Student: The site includes the methionine at the very start of the target's chain. What protein is this, and what faces it?

Tutor: It is a CRM domain-containing protein from Methanomicrobiaceae, possibly a single domain of it, faced by a nanobody. Every structure and binding outcome here is a computer prediction, not a measurement.

Student: I number each chain sequentially, without an antibody scheme, and all mutations are in the nanobody.

The target is: MSRRELNKELNELKATVWIGKNGIGESTVEEIKRQIKDSGTIKIKWLRSTDVNPEDIADKTGSTLVQTRGRTMVLQKRKK

The starting nanobody is: QVQLVESGGGLVQAGGSLRLSCAASGSIDSIVLMGWYRQAPGKERELVAAIISGIDKLYYADSVKGRFTISRDNAKNTVYLQMNSLKPEDTAVYYCAAINLLLNKDYWGQGTQVTVSS

This is the structural model for those sequences.
Amino acid sequence: MSRRELNKELNELKATVWIGKNGIGESTVEEIKRQIKDSGTIKIKWLRSTDVNPEDIADKTGSTLVQTRGRTMVLQKRKK
Amino acid sequence: QVQLVESGGGLVQAGGSLRLSCAASGSIDSIVLMGWYRQAPGKERELVAAIISGIDKLYYADSVKGRFTISRDNAKNTVYLQMNSLKPEDTAVYYCAAINLLLNKDYWGQGTQVTVSS
């Protein structure tokens, strides 16, 4: 399996969190934490007008950043 | 830097079993795939089994389905390949592999020999 094929697998995930004009607030951080606890892996998408730092979101939610693509990121439950 | 350390290879009679282990250490946080490849002399390296982290997706080569089981111990960052009902055709060097998508890097172990005698 190549990295390209692996990226295609992750691209098939549907976004379940959208970060809009309200940005990343405490309620959004808590929702991300809940989804990661339940599902292990989530995809987040954000609007073009919104400043998002994927690494900062991973840190704030205690998760691992494993992919970024355009205005999407994939976070996973930490393995350690 | 990721190190992969394989163990568990050896010589076994047809119909026997072996369990391979691959322990990962170093900067392993963003590893998305861990799995096993094998290469017999004169043949190309082929995928045997893999785990894609977080989406609970497992892959097996058709030739090993029903006989081999891949599993992971997250506490030890170790992936196992349980090989049952071994055949002479399974004779190969088995390599552990790991993929980090963010860094665009593949990591490989040095390989462990599995020899299945008739």

Ser30 in CDR1 hydrogen-bonds to the backbone of the target's Leu65. Would a design with isoleucine in place of Ser30 beat the starting one?

Tutor: Probably not; it is predicted to fall short, with no reliable placement on the target. Isoleucine has no hydroxyl for that bond, and its branched bulk may fit poorly here.

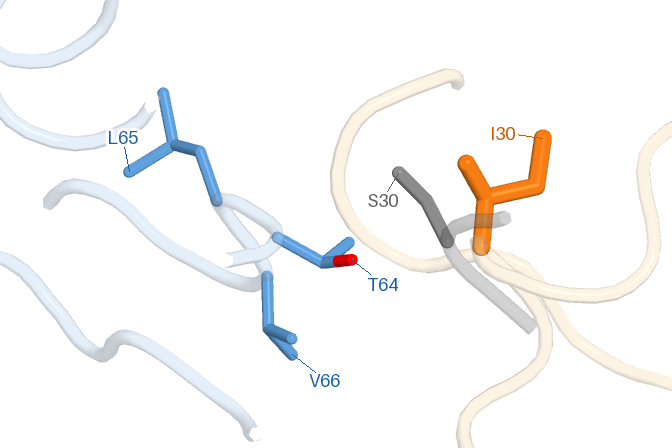
Isoleucine in place of Ser30 near the target's Thr64, Leu65 and Val66, with the old side chain gray, the new one orange and target residues blue. Each close-up shows one of several predicted models, with close polar atoms joined by dashes; the text follows the consensus of the predictions, so the two can differ.

Student: Gly54 in CDR2 bonds through its backbone to the target's Thr41, and Leu102 in CDR3 rests against the target's Leu65 and Gln67. Is binding lost with leucine in place of Gly54 plus proline in place of Leu102?

Tutor: Yes, predicted binding declines, and the docking is uncertain. Leucine could crowd its loop and proline could distort the other, but their effects can't be separated.

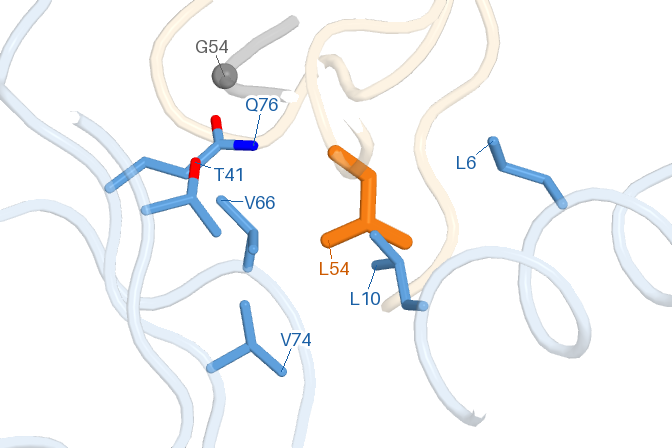
Leucine in place of Gly54, laid onto the earlier pose, near the target's Leu6, Leu10, Thr41 and Gln76.

Student: Ile55 in CDR2 touches the target's Leu13. Is tyrosine in place of Ile55 an improvement?

Tutor: No, a predicted regression. No dependable complex emerges; perhaps the aromatic ring is too large for this spot.

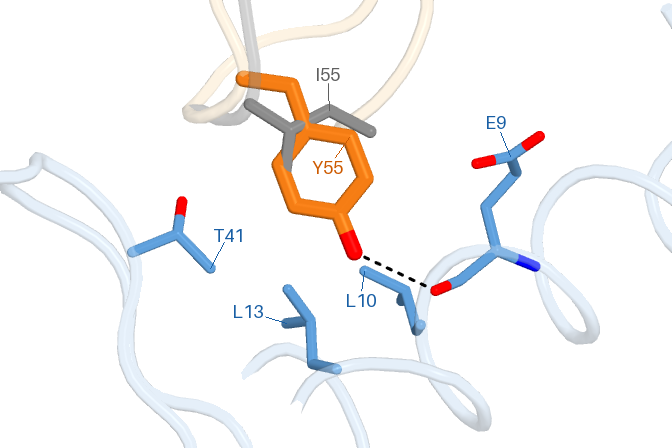
Tyrosine in place of Ile55, with the target's Glu9, Leu10, Leu13 and Thr41.

Student: Asp106 in CDR3 forms a salt bridge with the target's Arg3. Does glycine in place of Asp106 leave binding unchanged?

Tutor: No, computed binding goes down, and the binder's position is unclear. Glycine removes the charge and may also loosen the loop.

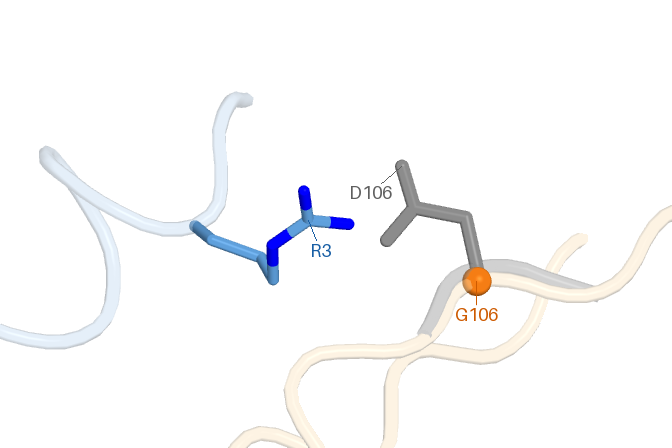
Glycine in place of Asp106, laid onto the earlier pose, beside the target's Arg3.

Student: Back to Ile55, against the target's Leu13. Is leucine in place of Ile55 bad news?

Tutor: No, the prediction is neutral. Leucine reaches the target's Glu9 and Leu10 as well as Leu13, while the binder's Asp29 loses its backbone bond to the target's Lys79. These changes may cancel, and the starting design remains the best so far.

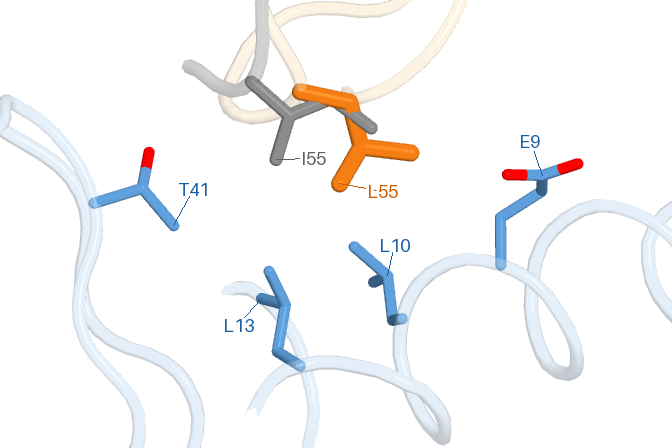
Leucine in place of Ile55, with the target's Glu9, Leu10, Leu13 and Thr41.

Student: What is the verdict on arginine in place of Ser30 together with leucine in place of Ile55? The old residues meet the target's Leu65 backbone and Leu13, respectively.

Tutor: Favourable; predicted binding goes up, and both mutations are kept. Arg30 forms a salt bridge with the target's Glu55 and lies against its Thr64, while the binder's Leu55 touches the target's Leu10 and Leu13. Since leucine alone is neutral, the gain likely comes from arginine or the combination.

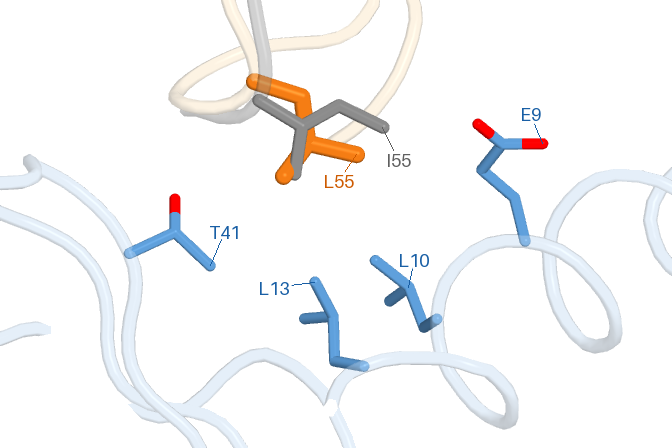
Leucine in place of Ile55 in the double mutant, with the target's Glu9, Leu10, Leu13 and Thr41.

Student: Leu101 in CDR3 nestles against the target's Arg3, Leu6, Asn7 and Leu10. Would aspartate in place of Leu101 beat the best design so far?

Tutor: Probably not; it is predicted to fall far short, without a trustworthy docking. A short, charged side chain is presumably a poor cover for this partly hydrophobic helix face.

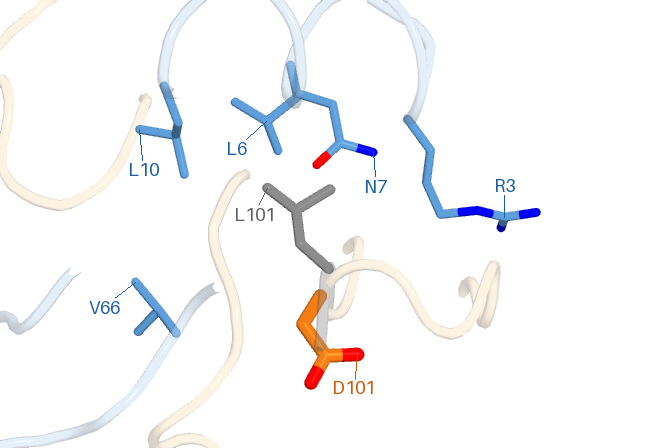
Aspartate in place of Leu101, laid onto the earlier pose, with the target's Arg3, Leu6, Asn7 and Leu10.

Student: Asp29 in CDR1 now only grazes the target's Thr64 and Lys79, while Leu55 meets its Leu10 and Leu13. Is binding lost with glutamate in place of Asp29 plus valine in place of Leu55?

Tutor: Yes, modelled binding declines, and no clear arrangement appears. Valine may be too short or glutamate too long; either mutation could be responsible.

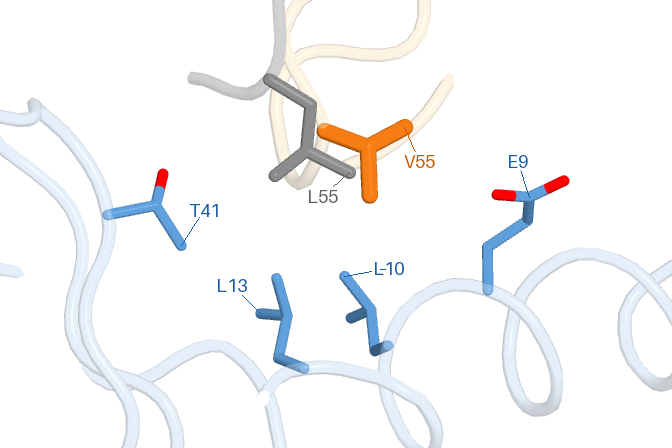
Valine in place of Leu55, with the target's Glu9, Leu10, Leu13 and Thr41.

Student: Does tyrosine in place of Asp29 improve on that light contact with the target's Thr64 and Lys79?

Tutor: No, binding is expected to regress, and the placement is doubtful. Such slight contacts explain little, though a small acid may suit the loop better than a ring.

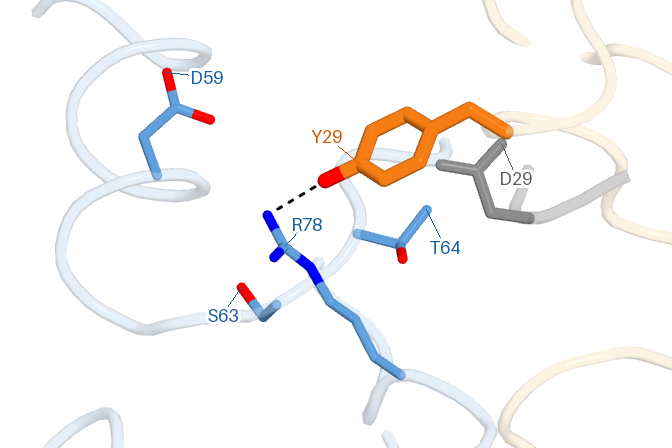
Tyrosine in place of Asp29, with the target's Asp59, Ser63, Thr64 and Arg78.

Student: Ile31 in CDR1 makes a backbone hydrogen bond to the target's Lys79. Does leucine in place of Ile31 leave binding unchanged?

Tutor: Yes, it is predicted to be about the same. The bond survives, plausibly because it needs only the backbone, and the binder's Ser53 gains one to Lys79. The mutation is not kept.

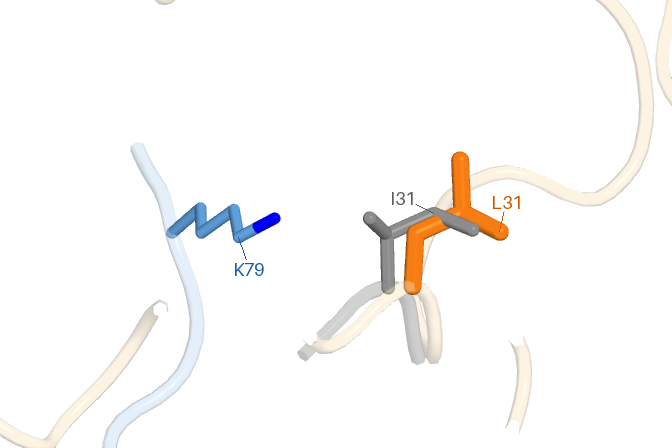
Leucine in place of Ile31, beside the target's Lys79.

Student: Arg30 pairs with the target's Glu55 and leans on its Thr64. Is glycine in place of Arg30 bad news?

Tutor: No, good news: predicted binding rises, making this the best design so far. Gly30 only brushes the target's Thr64 and Val66, but the binder's Asp29 now settles against Thr64 and hydrogen-bonds to it and to the Lys79 backbone. The binder's Leu102 leaves the target's Gln67. Glycine may let CDR1 seat itself better, outweighing the lost salt bridge.

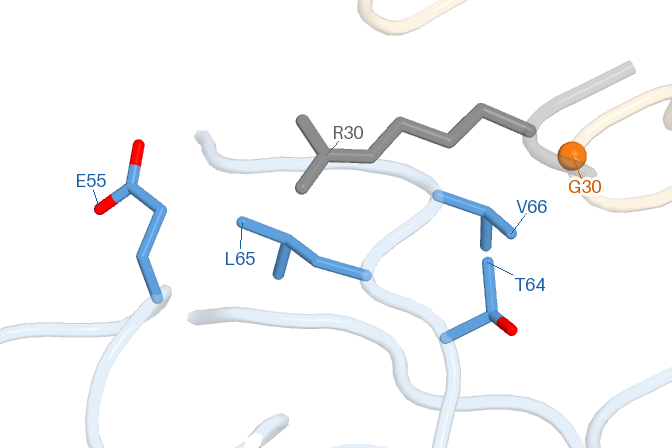
Glycine in place of Arg30, with the target's Glu55, Thr64, Leu65 and Val66.

Student: Asp106 still has its salt bridge to the target's Arg3. What is the verdict on glutamate in place of Asp106?

Tutor: Unfavourable; computed binding goes down. Glutamate keeps the bridge and lies along Arg3, and the binder's Asn104 adds a hydrogen bond to it, so the contacts don't explain the drop. Charge alone seems insufficient here.

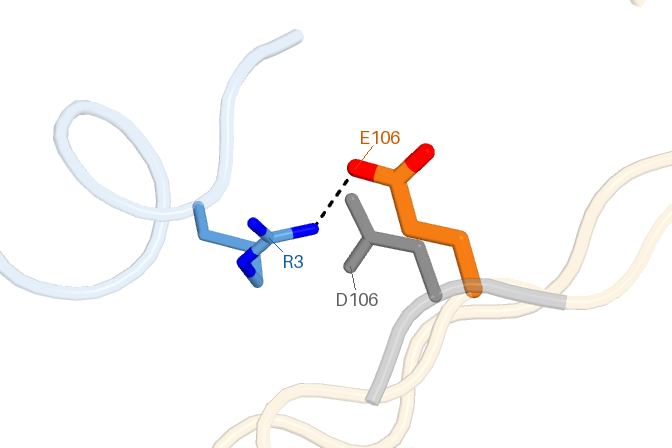
Glutamate in place of Asp106, beside the target's Arg3.

Student: Leu103 in CDR3 has no lasting contact with the target. Would arginine in place of Leu103 beat the best design so far?

Tutor: Most likely, yes, the prediction says, so it is carried forward. Arginine makes no lasting contact either, and the binder's Ile99 slips off the target's Arg3. The contacts offer no explanation; an indirect effect on the loop is possible.

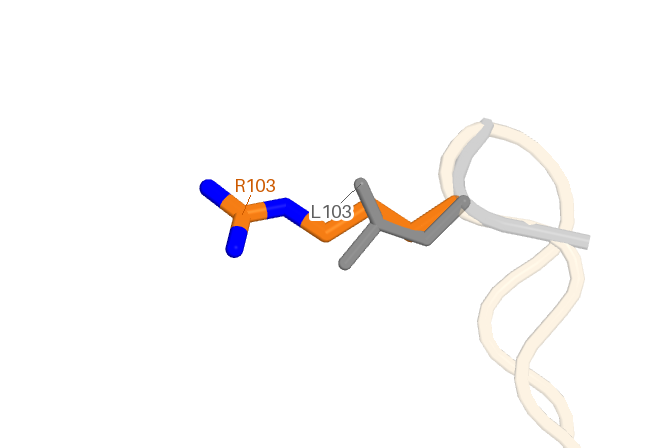
Arginine in place of Leu103, with no target residue near enough to draw.

Student: In this design Leu101 touches the target's Arg3, Leu6 and Asn7. Is binding lost with aspartate in place of Leu101 here?

Tutor: Yes, predicted binding declines steeply. Aspartate forms a salt bridge with Arg3 but gives up leucine's packing. The binder's Leu55 reaches the target's Thr41, and its Ile31 loses the bond to the target's Lys79. An ion pair apparently cannot replace the nonpolar cover.

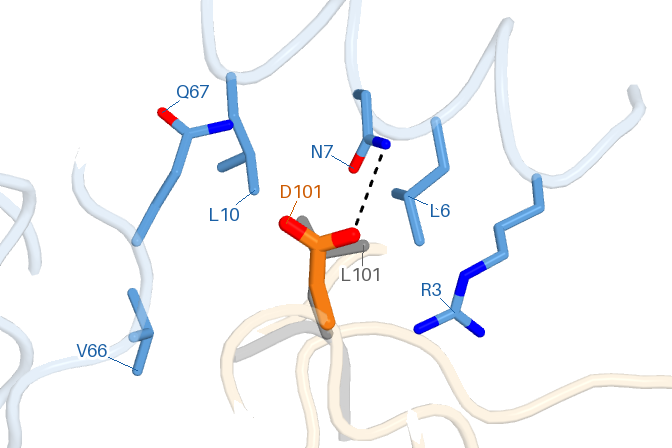
Aspartate in place of Leu101, with the target's Arg3, Leu6, Asn7 and Gln67.

Student: Ile99 in CDR3 sits against the target's Leu6. Is glutamine in place of Ile99 an improvement?

Tutor: Yes, a predicted improvement, and it is kept. Gln99 hydrogen-bonds to the backbone of the target's Met1, which may anchor that chain end. CDR1 shifts too: the Gly30 and Ile31 backbones bond to the target's Gln76, and Asp29 meets its Arg78. Hydrogen bonds from Asp29 to Thr64, Ile31 to Lys79 and the Ser53 backbone to Gln76 disappear, so the gain may reflect this wider rearrangement.

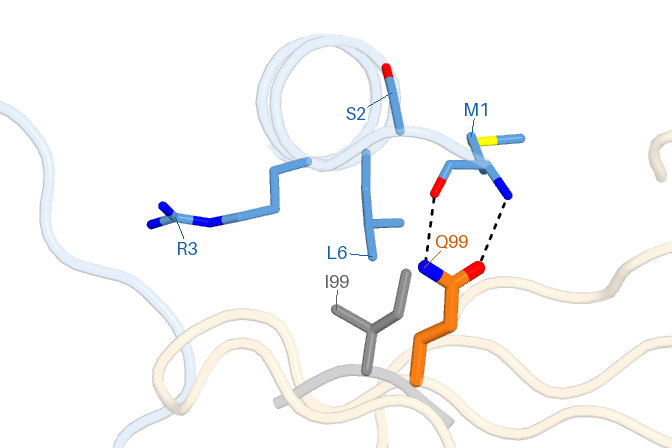
Glutamine in place of Ile99, with the target's Met1, Ser2, Arg3 and Leu6.

Student: With the Ile31 backbone now bonded to the target's Gln76, does phenylalanine in place of Ile31 leave binding unchanged?

Tutor: No, modelled binding goes down sharply, with no credible docking. Leucine is tolerated in an earlier design, so the larger ring may disturb the loop's shape.

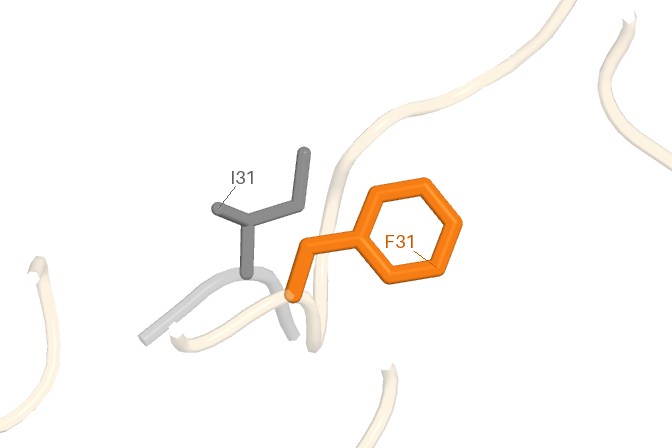
Phenylalanine in place of Ile31, with no target residue near enough to draw.

Student: Leu101 now contacts the target's Arg3, Leu6, Asn7 and Gln67. Is glutamate in place of Leu101 bad news?

Tutor: Yes, predicted binding suffers badly, and the complex is uncertain. The longer acid fails as aspartate does, suggesting that the trouble is charge rather than reach.

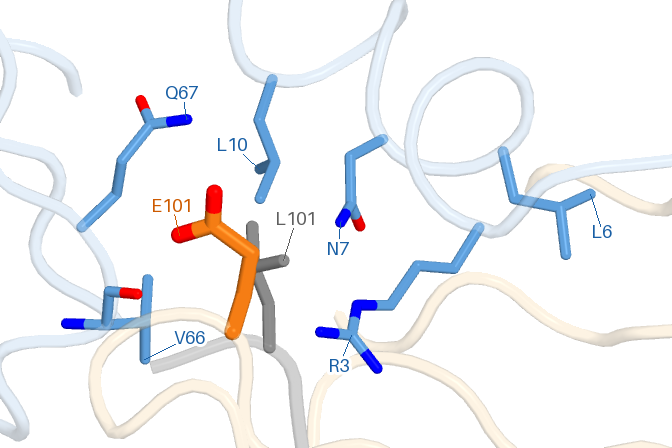
Glutamate in place of Leu101, with the target's Arg3, Leu6, Asn7 and Gln67.

Student: Ile52 in CDR2 lies against the target's Met1, Leu6, Glu9 and Leu10. What is the verdict on valine in place of Ile52?

Tutor: Unfavourable; expected binding goes down. Valine keeps Leu6 and Leu10 but misses Met1 and Glu9, and the binder's Asp29 comes away from the target's Thr64. Being a carbon shorter, valine probably underfills the space.

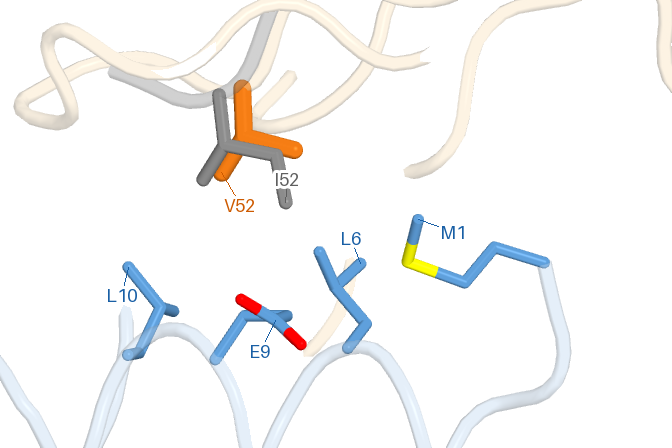
Valine in place of Ile52, with the target's Met1, Leu6, Glu9 and Leu10.

Student: Which design is best overall?

Tutor: The one with glycine in place of Ser30, leucine in place of Ile55, glutamine in place of Ile99 and arginine in place of Leu103. It is predicted to bind far better than the start, with moderate confidence in the interface.

Its sequence is: QVQLVESGGGLVQAGGSLRLSCAASGSIDGIVLMGWYRQAPGKERELVAAIISGLDKLYYADSVKGRFTISRDNAKNTVYLQMNSLKPEDTAVYYCAAQNLLRNKDYWGQGTQVTVSS

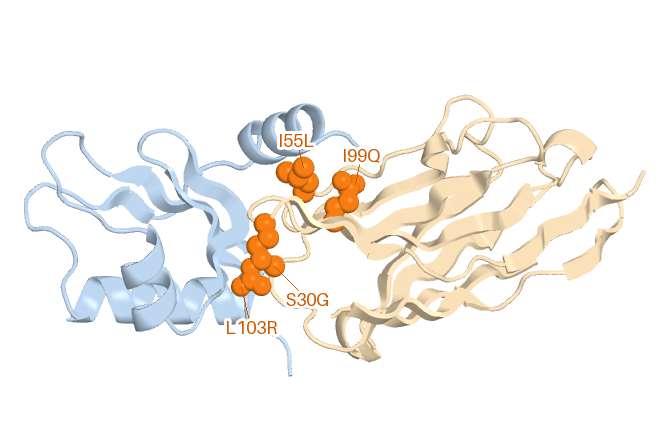
The final complex, with the target pale blue, the binder pale orange and side chains that differ from the start as orange spheres.

Student: So what does this target want from a binder?

Tutor: The predictions favour aliphatic side chains over the target's first helix and nearby Met1 and Leu13: the binder's Leu101, Ile52, and leucine or isoleucine at 55. Val32, Leu33 and Leu102 add nonpolar contacts, though none is tested alone.

Polar partners surround them. The binder's Gln99 and framework Tyr37 bond to the target's Met1 backbone, and its Lys57 and Tyr59 engage the target's Glu9. In CDR1, the predictions favour aspartate at 29, glycine at 30 and isoleucine or leucine at 31, with the loop's backbone meeting the target's Gln76. They also prefer aspartate at 106 and arginine at 103, although neither has a steady contact in the final model.

Above all, they argue against acids at 101 and phenylalanine at 31, and also against tyrosine at 29 or 55, isoleucine at 30 and a shorter side chain at 52. A salt bridge alone is no guarantee of better predicted binding.